Variants of a minibinder against 4-hydroxybenzoyl-CoA thioesterase

The target was 4-hydroxybenzoyl-CoA thioesterase from Pseudomonadota.

Target sequence: MAKEEFRHTIPLRVRWSEVDPQSIVFNAHYLTYCDICVTEYWRALGIRYPEDVLHAHGVDIFVVKSTLEYHASARFDDELELRGRMARLGRSSMLFRVEMYRGDEHLITGEIVYVCADPATQKSAAIPGVVREIIEGYEVVKPAG

Starting binder sequence: HRRRRLVIEIYQLPAWLKNLLEAAAEDEDYPFPTFEDVDPDNPDMSMITIDTPYGTTVIIEKWVDD

Predicted structure:
């Protein structure tokens, strides 16, 4: 996607502990980078976990699917730009898209699906309306769905 | 000769969240995959299922054409 379609960006420098002996990032660490990106996303929106979700609405958020596409590898000491956006909002589900760049080179695409659920009933639950409104107001490109 | 890229899909199915597949199906744009999409004879695909008392993880690895 074009860079201007992402309001949320964070920098991340690849650390020594994240690379193999060939100085290439282990594939599993890209999931951690996605998690870092979304954690900072909630912080940027002013939404605290668990206070503003579970405690306020009785709804928790769970990762149910993660997809990673590998276009190229990141290496030790690369300065990455993690670009994140809420690409889709369903009734209970959210799709967070992360694109990871080194300069202008697109290295990784991540898509993480979250589901809102009520732990007491063990069923999915609607995204809290205030959370949906905050996300929709933040994004330059309105989430699908 | 074709350019190919690795795609990894990880599904996390908590044991206590019994309607997870149903919840995802309510969003018509995001269906969960079926195991019919994994061909054991296709060398470009693999699937690993990890069952624990806390839930099931399915990892699908595939090589796709650009």
């Amino acid at each position: 996607m074009a860079k201007e379609e992402f309001r949320h960006t964070i920098p991340l420098r690849v650390r020594w502990s994240e690379v193999d002996p060939q100085s290439i990032v282990f594939n599993a660490h890209y999931l951690t980078y996605c998690d870092i990106c979304v954690t900072e996303y909630w912080r940027a929106l002013g939404i605290r976990y668990p206070e503003d979700v579970l405690h306020a609405h009785g709804v928790d958020i769970f990762v149910v699917k993660s997809t990673l596409e590998y276009h190229a590898s990141a290496r030790f000491d690369d300065e990455l730009e993690l670009r994140g956006r809420m690409a889709r909002l369903g009734r209970s589900s959210m799709l967070f898209r992360v694109e990871m760049y080194r300069g202008d080179e697109h290295l990784i695409t991540g898509e993480i699906v979250y589901v809102c659920a009520d732990p007491a009933t063990q069923k999915s639950a609607a995204i809290p309306g205030v959370v949906r409104e905050i996300i929709e107001g933040y994004e330059v490109v309105k989430p699908a769905g | 000769h074709r350019r190919r890229r690795l795609v990894i899909e990880i599904y996390q199915l908590p044991a206590w969240l019994k309607n997870l597949l149903e919840a995802a199906a309510e969003d018509e744009d995001y269906p969960f995959p079926t195991f019919e999409d994994v061909d054991p004879d296709n060398p470009d695909m693999s699937m690993i299922t990890i069952d624990t008392p806390y839930g099931t993880t399915v990892i699908i690895e595939k090589w796709v054409d650009d």

All structures and outcomes here were computed, with each verdict resting on a prediction of the interface rather than an experiment.

The first trial made the edit p.Glu9Trp in the starting design, which served as the reference until a variant surpassed it. Glu9, in the binder's first strand, rested against target Thr67. The variant was predicted to bind far worse and was discarded. It could not be placed reliably on the target, so the cause was uncertain, though the bulky indole may have crowded the neighbouring target strand.

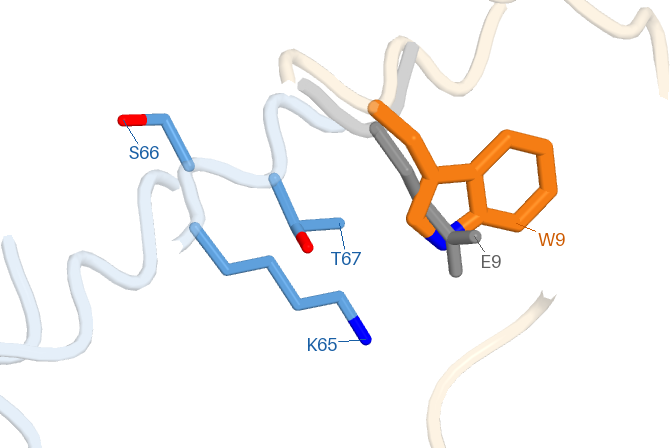
The edit p.Glu9Trp beside target Lys65, Ser66 and Thr67, with the old side chain gray, the new one orange and target residues blue. Only one of the repeated predictions is pictured each time, with dashes for its possible hydrogen bonds; the discussion ignores those that don't recur across predictions.

The second trial, p.Ile10Ser, altered the next strand residue, whose backbone hydrogen-bonded to that of target Ser66. Predicted affinity decreased sharply, and the reference stood. No dependable bound structure emerged. Serine can make the same backbone bond, which suggested that isoleucine's hydrophobic bulk or preference for strands mattered.

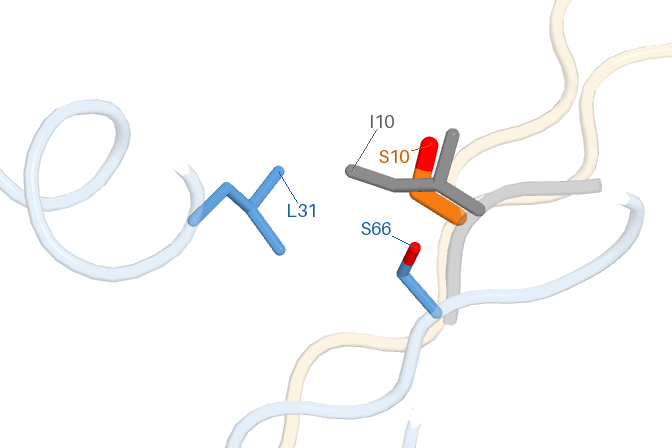
The edit p.Ile10Ser with target Leu31 and Ser66.

In the third trial, p.Asp29Ala replaced a binder loop residue that lay against target Arg88 and formed a salt bridge with it. This variant underperformed in silico and was dropped. Its placement was uncertain, but removal of the charge pair was a plausible cause.

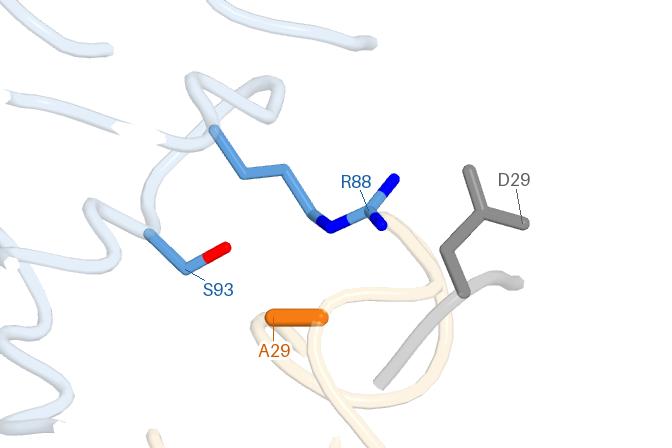
The edit p.Asp29Ala, laid onto the reference pose, near target Arg88 and Ser93.

The fourth trial combined p.Tyr11Glu/p.Asn19Glu. The binder's strand residue Tyr11 touched and hydrogen-bonded to target Lys65, while its loop residue Asn19 met target Lys123 and bonded to the backbone of Ser124. By the model, the variant was much less likely to bind, and neither edit was kept. With no trustworthy complex and two simultaneous changes, the loss could not be assigned to either.

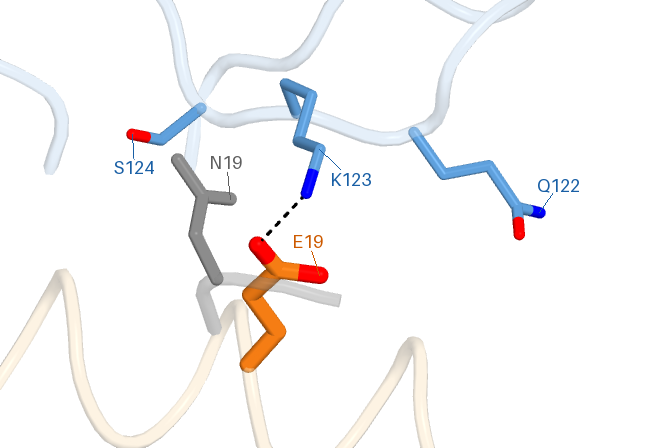
The edit p.Asn19Glu with target Gln122, Lys123 and Ser124.

The fifth trial, p.Trp16Ile, changed a binder loop residue nestled among target Phe62, Pro119 and Gln122. Binding was predicted to be worse, so tryptophan stayed. The model found no convincing arrangement, perhaps because isoleucine could not span the surface covered by the broad, flat ring.

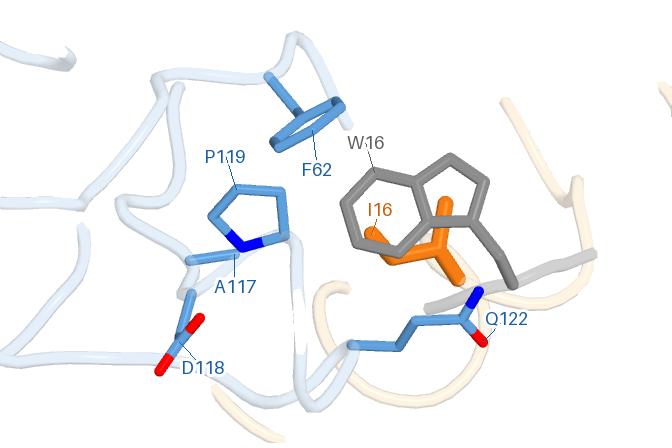
The edit p.Trp16Ile among target Phe62, Pro119 and Gln122.

The sixth trial made p.Asn19Asp, at the binder asparagine that contacted target Lys123 and the Ser124 backbone. Predicted affinity increased, and this variant became the reference. Asp19 kept the hydrogen bond but not the Lys123 contact. Elsewhere, binder Leu17 reached target Ala117, and binder Arg5 stopped packing against target Glu69. A carboxylate of the same length as the amide may have accepted the backbone hydrogen bond more readily.

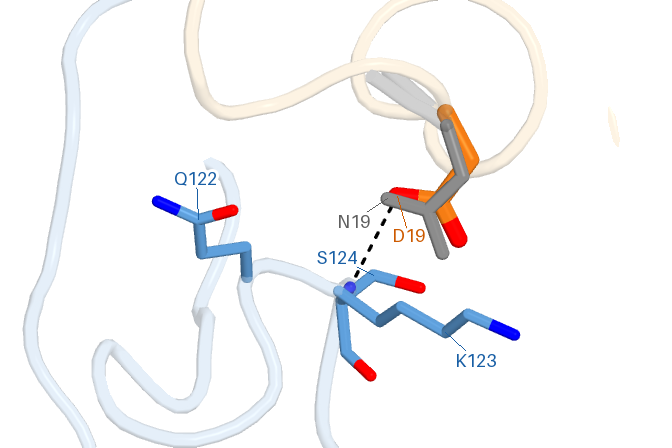
The edit p.Asn19Asp with target Gln122, Lys123 and Ser124.

In the seventh trial, p.Pro31His changed a binder loop residue with no lasting target contact. The variant outperformed the reference in silico and replaced it. His31 also stayed clear of the target, but binder Lys18 and Asp29 gained backbone hydrogen bonds to target Gln122 and Lys65, respectively, and binder Tyr30 met target Val64. Releasing proline's constraint may have let the loop settle differently.

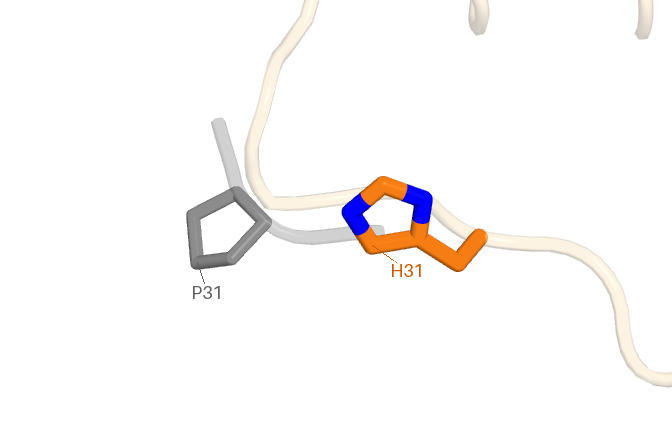
The edit p.Pro31His, with the earlier binder laid onto the new pose and no target residue close enough to draw.

The eighth trial, p.Leu20Pro, fell in the binder's first helix, where leucine leaned on target Val64 and Val115. Predicted affinity was about unchanged, and the reference was retained. Pro20 made no consistent contact, and the recently gained contacts of binder Asp29 and Tyr30 disappeared, while binder Glu26 added a hydrogen bond to target Ser92. The leucine's packing seemed dispensable, or its loss was offset.

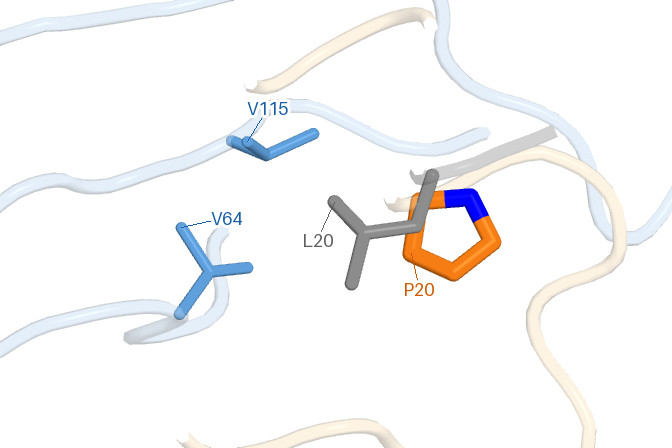
The edit p.Leu20Pro beside target Val64 and Val115.

The ninth trial introduced p.Leu21Glu at the next helix position, which did not steadily engage the target. The variant was predicted to bind better and was carried forward. Glu21 found no partner either, while binder Asp27 lost a salt bridge to target Arg88 and binder Asp29 its backbone bond to target Lys65. The contacts did not explain the gain, although glutamate may have suited an exposed site better.

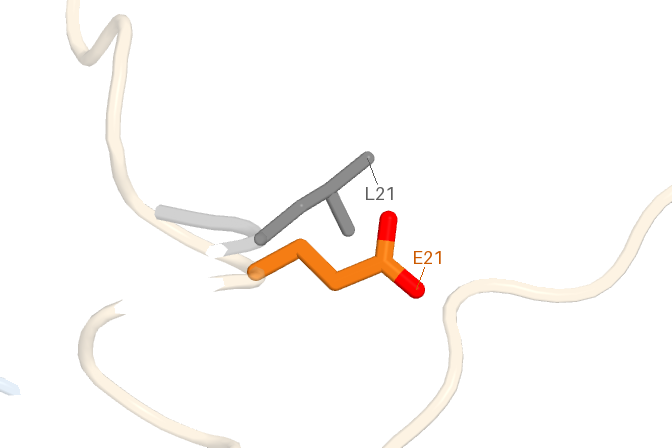
The edit p.Leu21Glu, with no target residue near enough to show.

The tenth trial was p.Ile8His. Binder Ile8 paired its backbone with target Leu68 and lay against Tyr70. By the model, binding was about as likely as before, and the edit was not adopted. His8 preserved both contacts and added a hydrogen bond to Tyr70, whose benefit may have been cancelled by the cost of taking polar groups out of water.

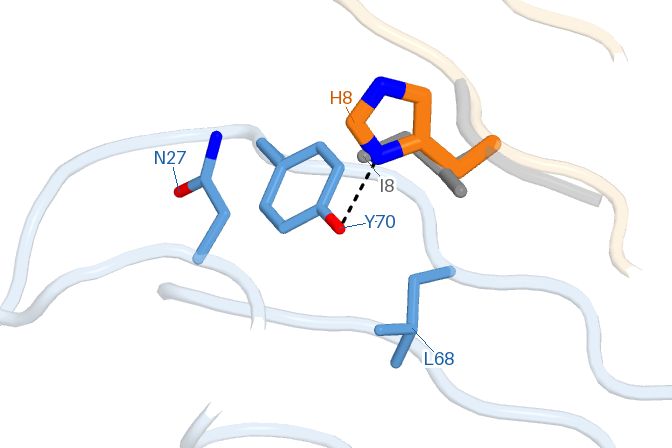
The edit p.Ile8His with target Asn27, Leu68 and Tyr70.

In the eleventh trial, p.Asp27Val replaced a binder helix residue that by then only grazed target Arg88 and Ser93. Predicted affinity increased, giving a new reference. Val27 made a backbone hydrogen bond to target Arg88 and settled against Arg88, Leu89, Ser93, Met94 and Leu95. Binder Gln12, Trp16 and Ala23 gained contacts with target Val64, Asp118 and Ser93, respectively, while binder Leu20 left target Val115. A compact nonpolar group probably fitted this partly hydrophobic patch better than a carboxylate, which is costly to bury.

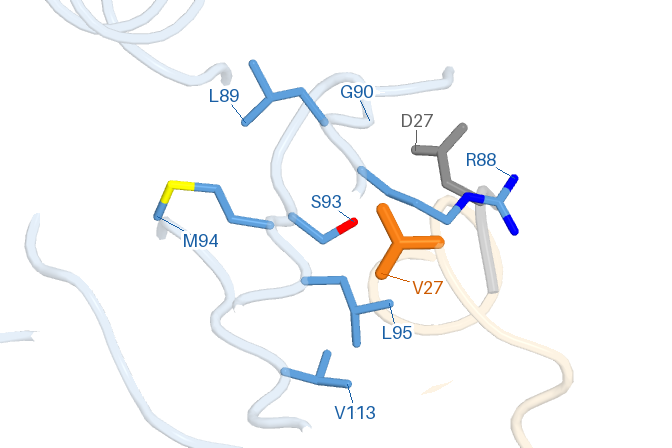
The edit p.Asp27Val among target Arg88, Leu89, Ser93, Met94 and Leu95.

The twelfth trial joined p.Glu26Tyr/p.Glu28Gln. In the binder helix, Glu26 formed a salt bridge with target Arg91 and hydrogen bonds to the backbone of Arg91, Ser92 and Ser93. Binder Glu28, in the following loop, paired with target Lys65 but lay near the like-charged Glu111. The variant underperformed greatly in silico and was set aside. Tyr26 touched only target Gly90, Gln28 merely brushed target Arg88, and binder Ile10 and Trp16 lost packing. Losing the charged anchors was the likely cause, though the two edits were not separated.

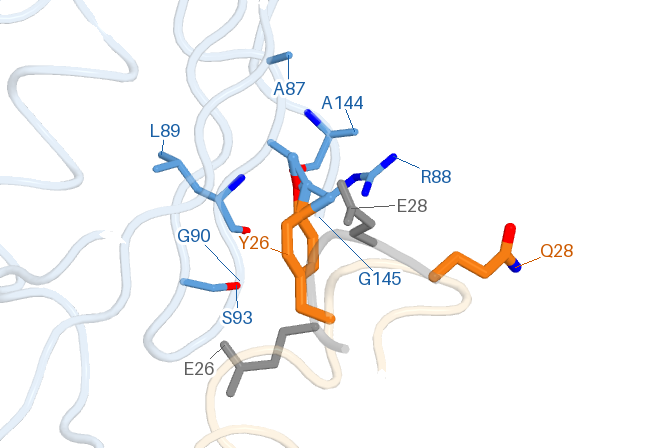
The edits p.Glu26Tyr/p.Glu28Gln near target Arg88, Leu89, Gly90 and Ser93.

The thirteenth trial, p.Ala23Asn, altered a binder helix residue that sat against target Val115 and made a backbone hydrogen bond to Ser93. A large decrease in predicted affinity followed, and alanine remained. Asn23 only skimmed target Ser124. Binder Tyr30 gained contact with target Val64, but binder Ile10 parted from target Leu31, and binder Trp16 from target Asp118 and Pro119. The larger, polar side chain probably did not fit where the helix approached the target.

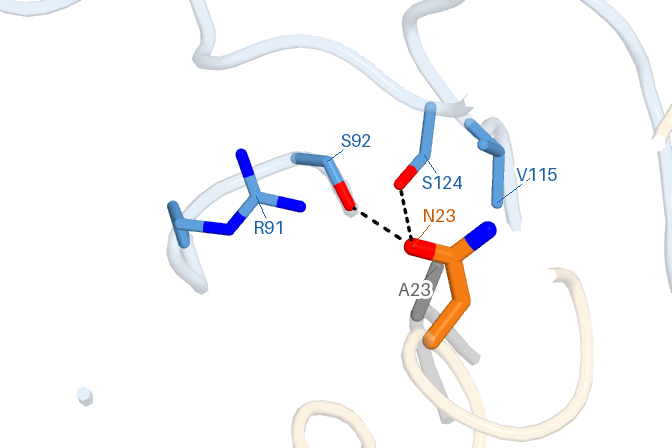
The edit p.Ala23Asn with target Arg91, Ser92, Val115 and Ser124.

In the fourteenth trial, p.Asp19Leu replaced the binder aspartate that now touched target Lys123 and hydrogen-bonded to both the backbone and side chain of Ser124. The model rated this variant far less likely to bind, and the reference held. Leu19 lay instead against target Phe62, Val64 and Val115. Binder Ile10, Trp16 and Lys18 lost contacts, while binder Arg3 and Tyr30 gained hydrogen bonds. Leucine apparently traded a polar anchor for a hydrophobic site and shifted the interface.

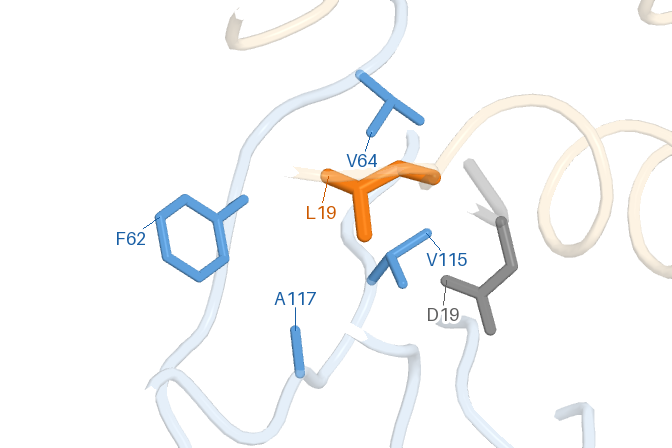
The edit p.Asp19Leu, with the earlier binder laid onto the new pose, near target Phe62, Val64, Val115 and Ala117.

The fifteenth trial combined p.Leu13Lys/p.Leu17Phe. The binder's strand residue Leu13 had no regular target partner, and its loop residue Leu17 touched target Ala117 and Lys123. Binding was predicted to be better, and both edits entered the reference. Lys13 remained unengaged, whereas Phe17 covered target Val115, Ala117 and Ser124. Binder Gln12 and Trp16 gave up packing against target Val64 and Asp118, respectively. The ring may have filled its site better and lysine may have suited the solvent, but neither edit was tested alone.

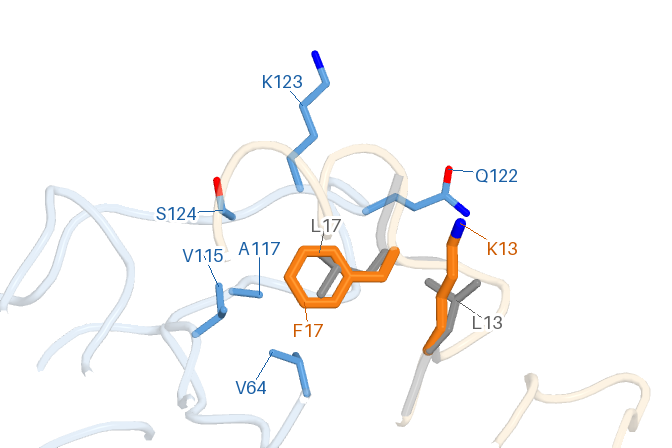
The edits p.Leu13Lys/p.Leu17Phe with target Val115, Ala117, Lys123 and Ser124.

The sixteenth trial made p.Ile8Lys, where the binder isoleucine still paired with the backbone of target Leu68 and touched Tyr70. The variant roughly matched the reference in silico and was not kept. Lys8 retained only the backbone bond. Together with the histidine result, this suggested that strand pairing mattered more here than the side chain.

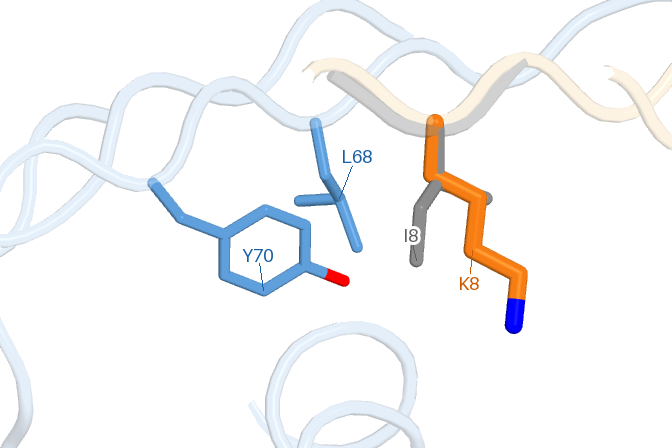
The edit p.Ile8Lys beside target Leu68 and Tyr70.

The best design came from the fifteenth trial and carried p.Leu13Lys/p.Leu17Phe/p.Asn19Asp/p.Leu21Glu/p.Asp27Val/p.Pro31His. It was predicted to bind far better than the start, with a confidently modelled interface.

Final binder sequence: HRRRRLVIEIYQKPAWFKDLEEAAAEVEDYHFPTFEDVDPDNPDMSMITIDTPYGTTVIIEKWVDD

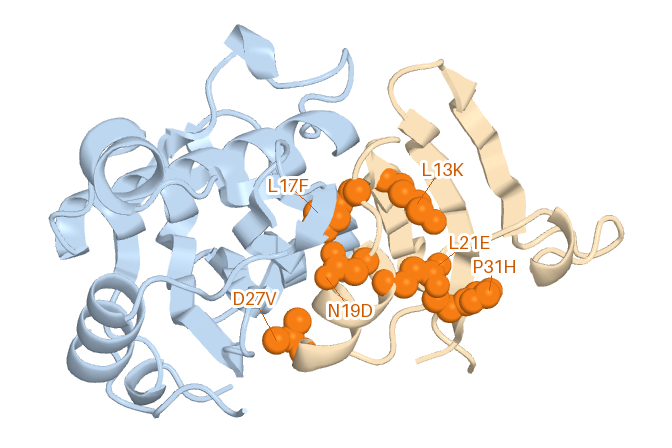
The whole final complex, with the target pale blue, the binder pale orange and side chains that differ from the start as orange spheres.

The predictions favored a binder strand that paired its backbone at positions 6, 8, 10 and 12 with target Tyr70, Leu68, Ser66 and Val64. Position 8 tolerated histidine or lysine, whereas tryptophan at 9 and serine at 10 were changes to avoid. In the following loop, the predictions favored the broad ring of Trp16 against target Phe62 and Pro119, and a short hydrogen-bond acceptor at 19, aspartate rather than leucine, facing target Ser124. Binder Phe17 was favored together with Lys13.

Along the binder helix, the preferred side chains were a small one at 23, beside target Val115, and a compact hydrophobic one at 27, against target Leu89, Met94 and Leu95. The predictions also favored keeping binder Tyr11, Glu26 and Glu28, though each was changed only in a double edit, and Asp29, at least in the starting design. Away from the interface, they preferred glutamate to leucine at 21 and histidine to proline at 31.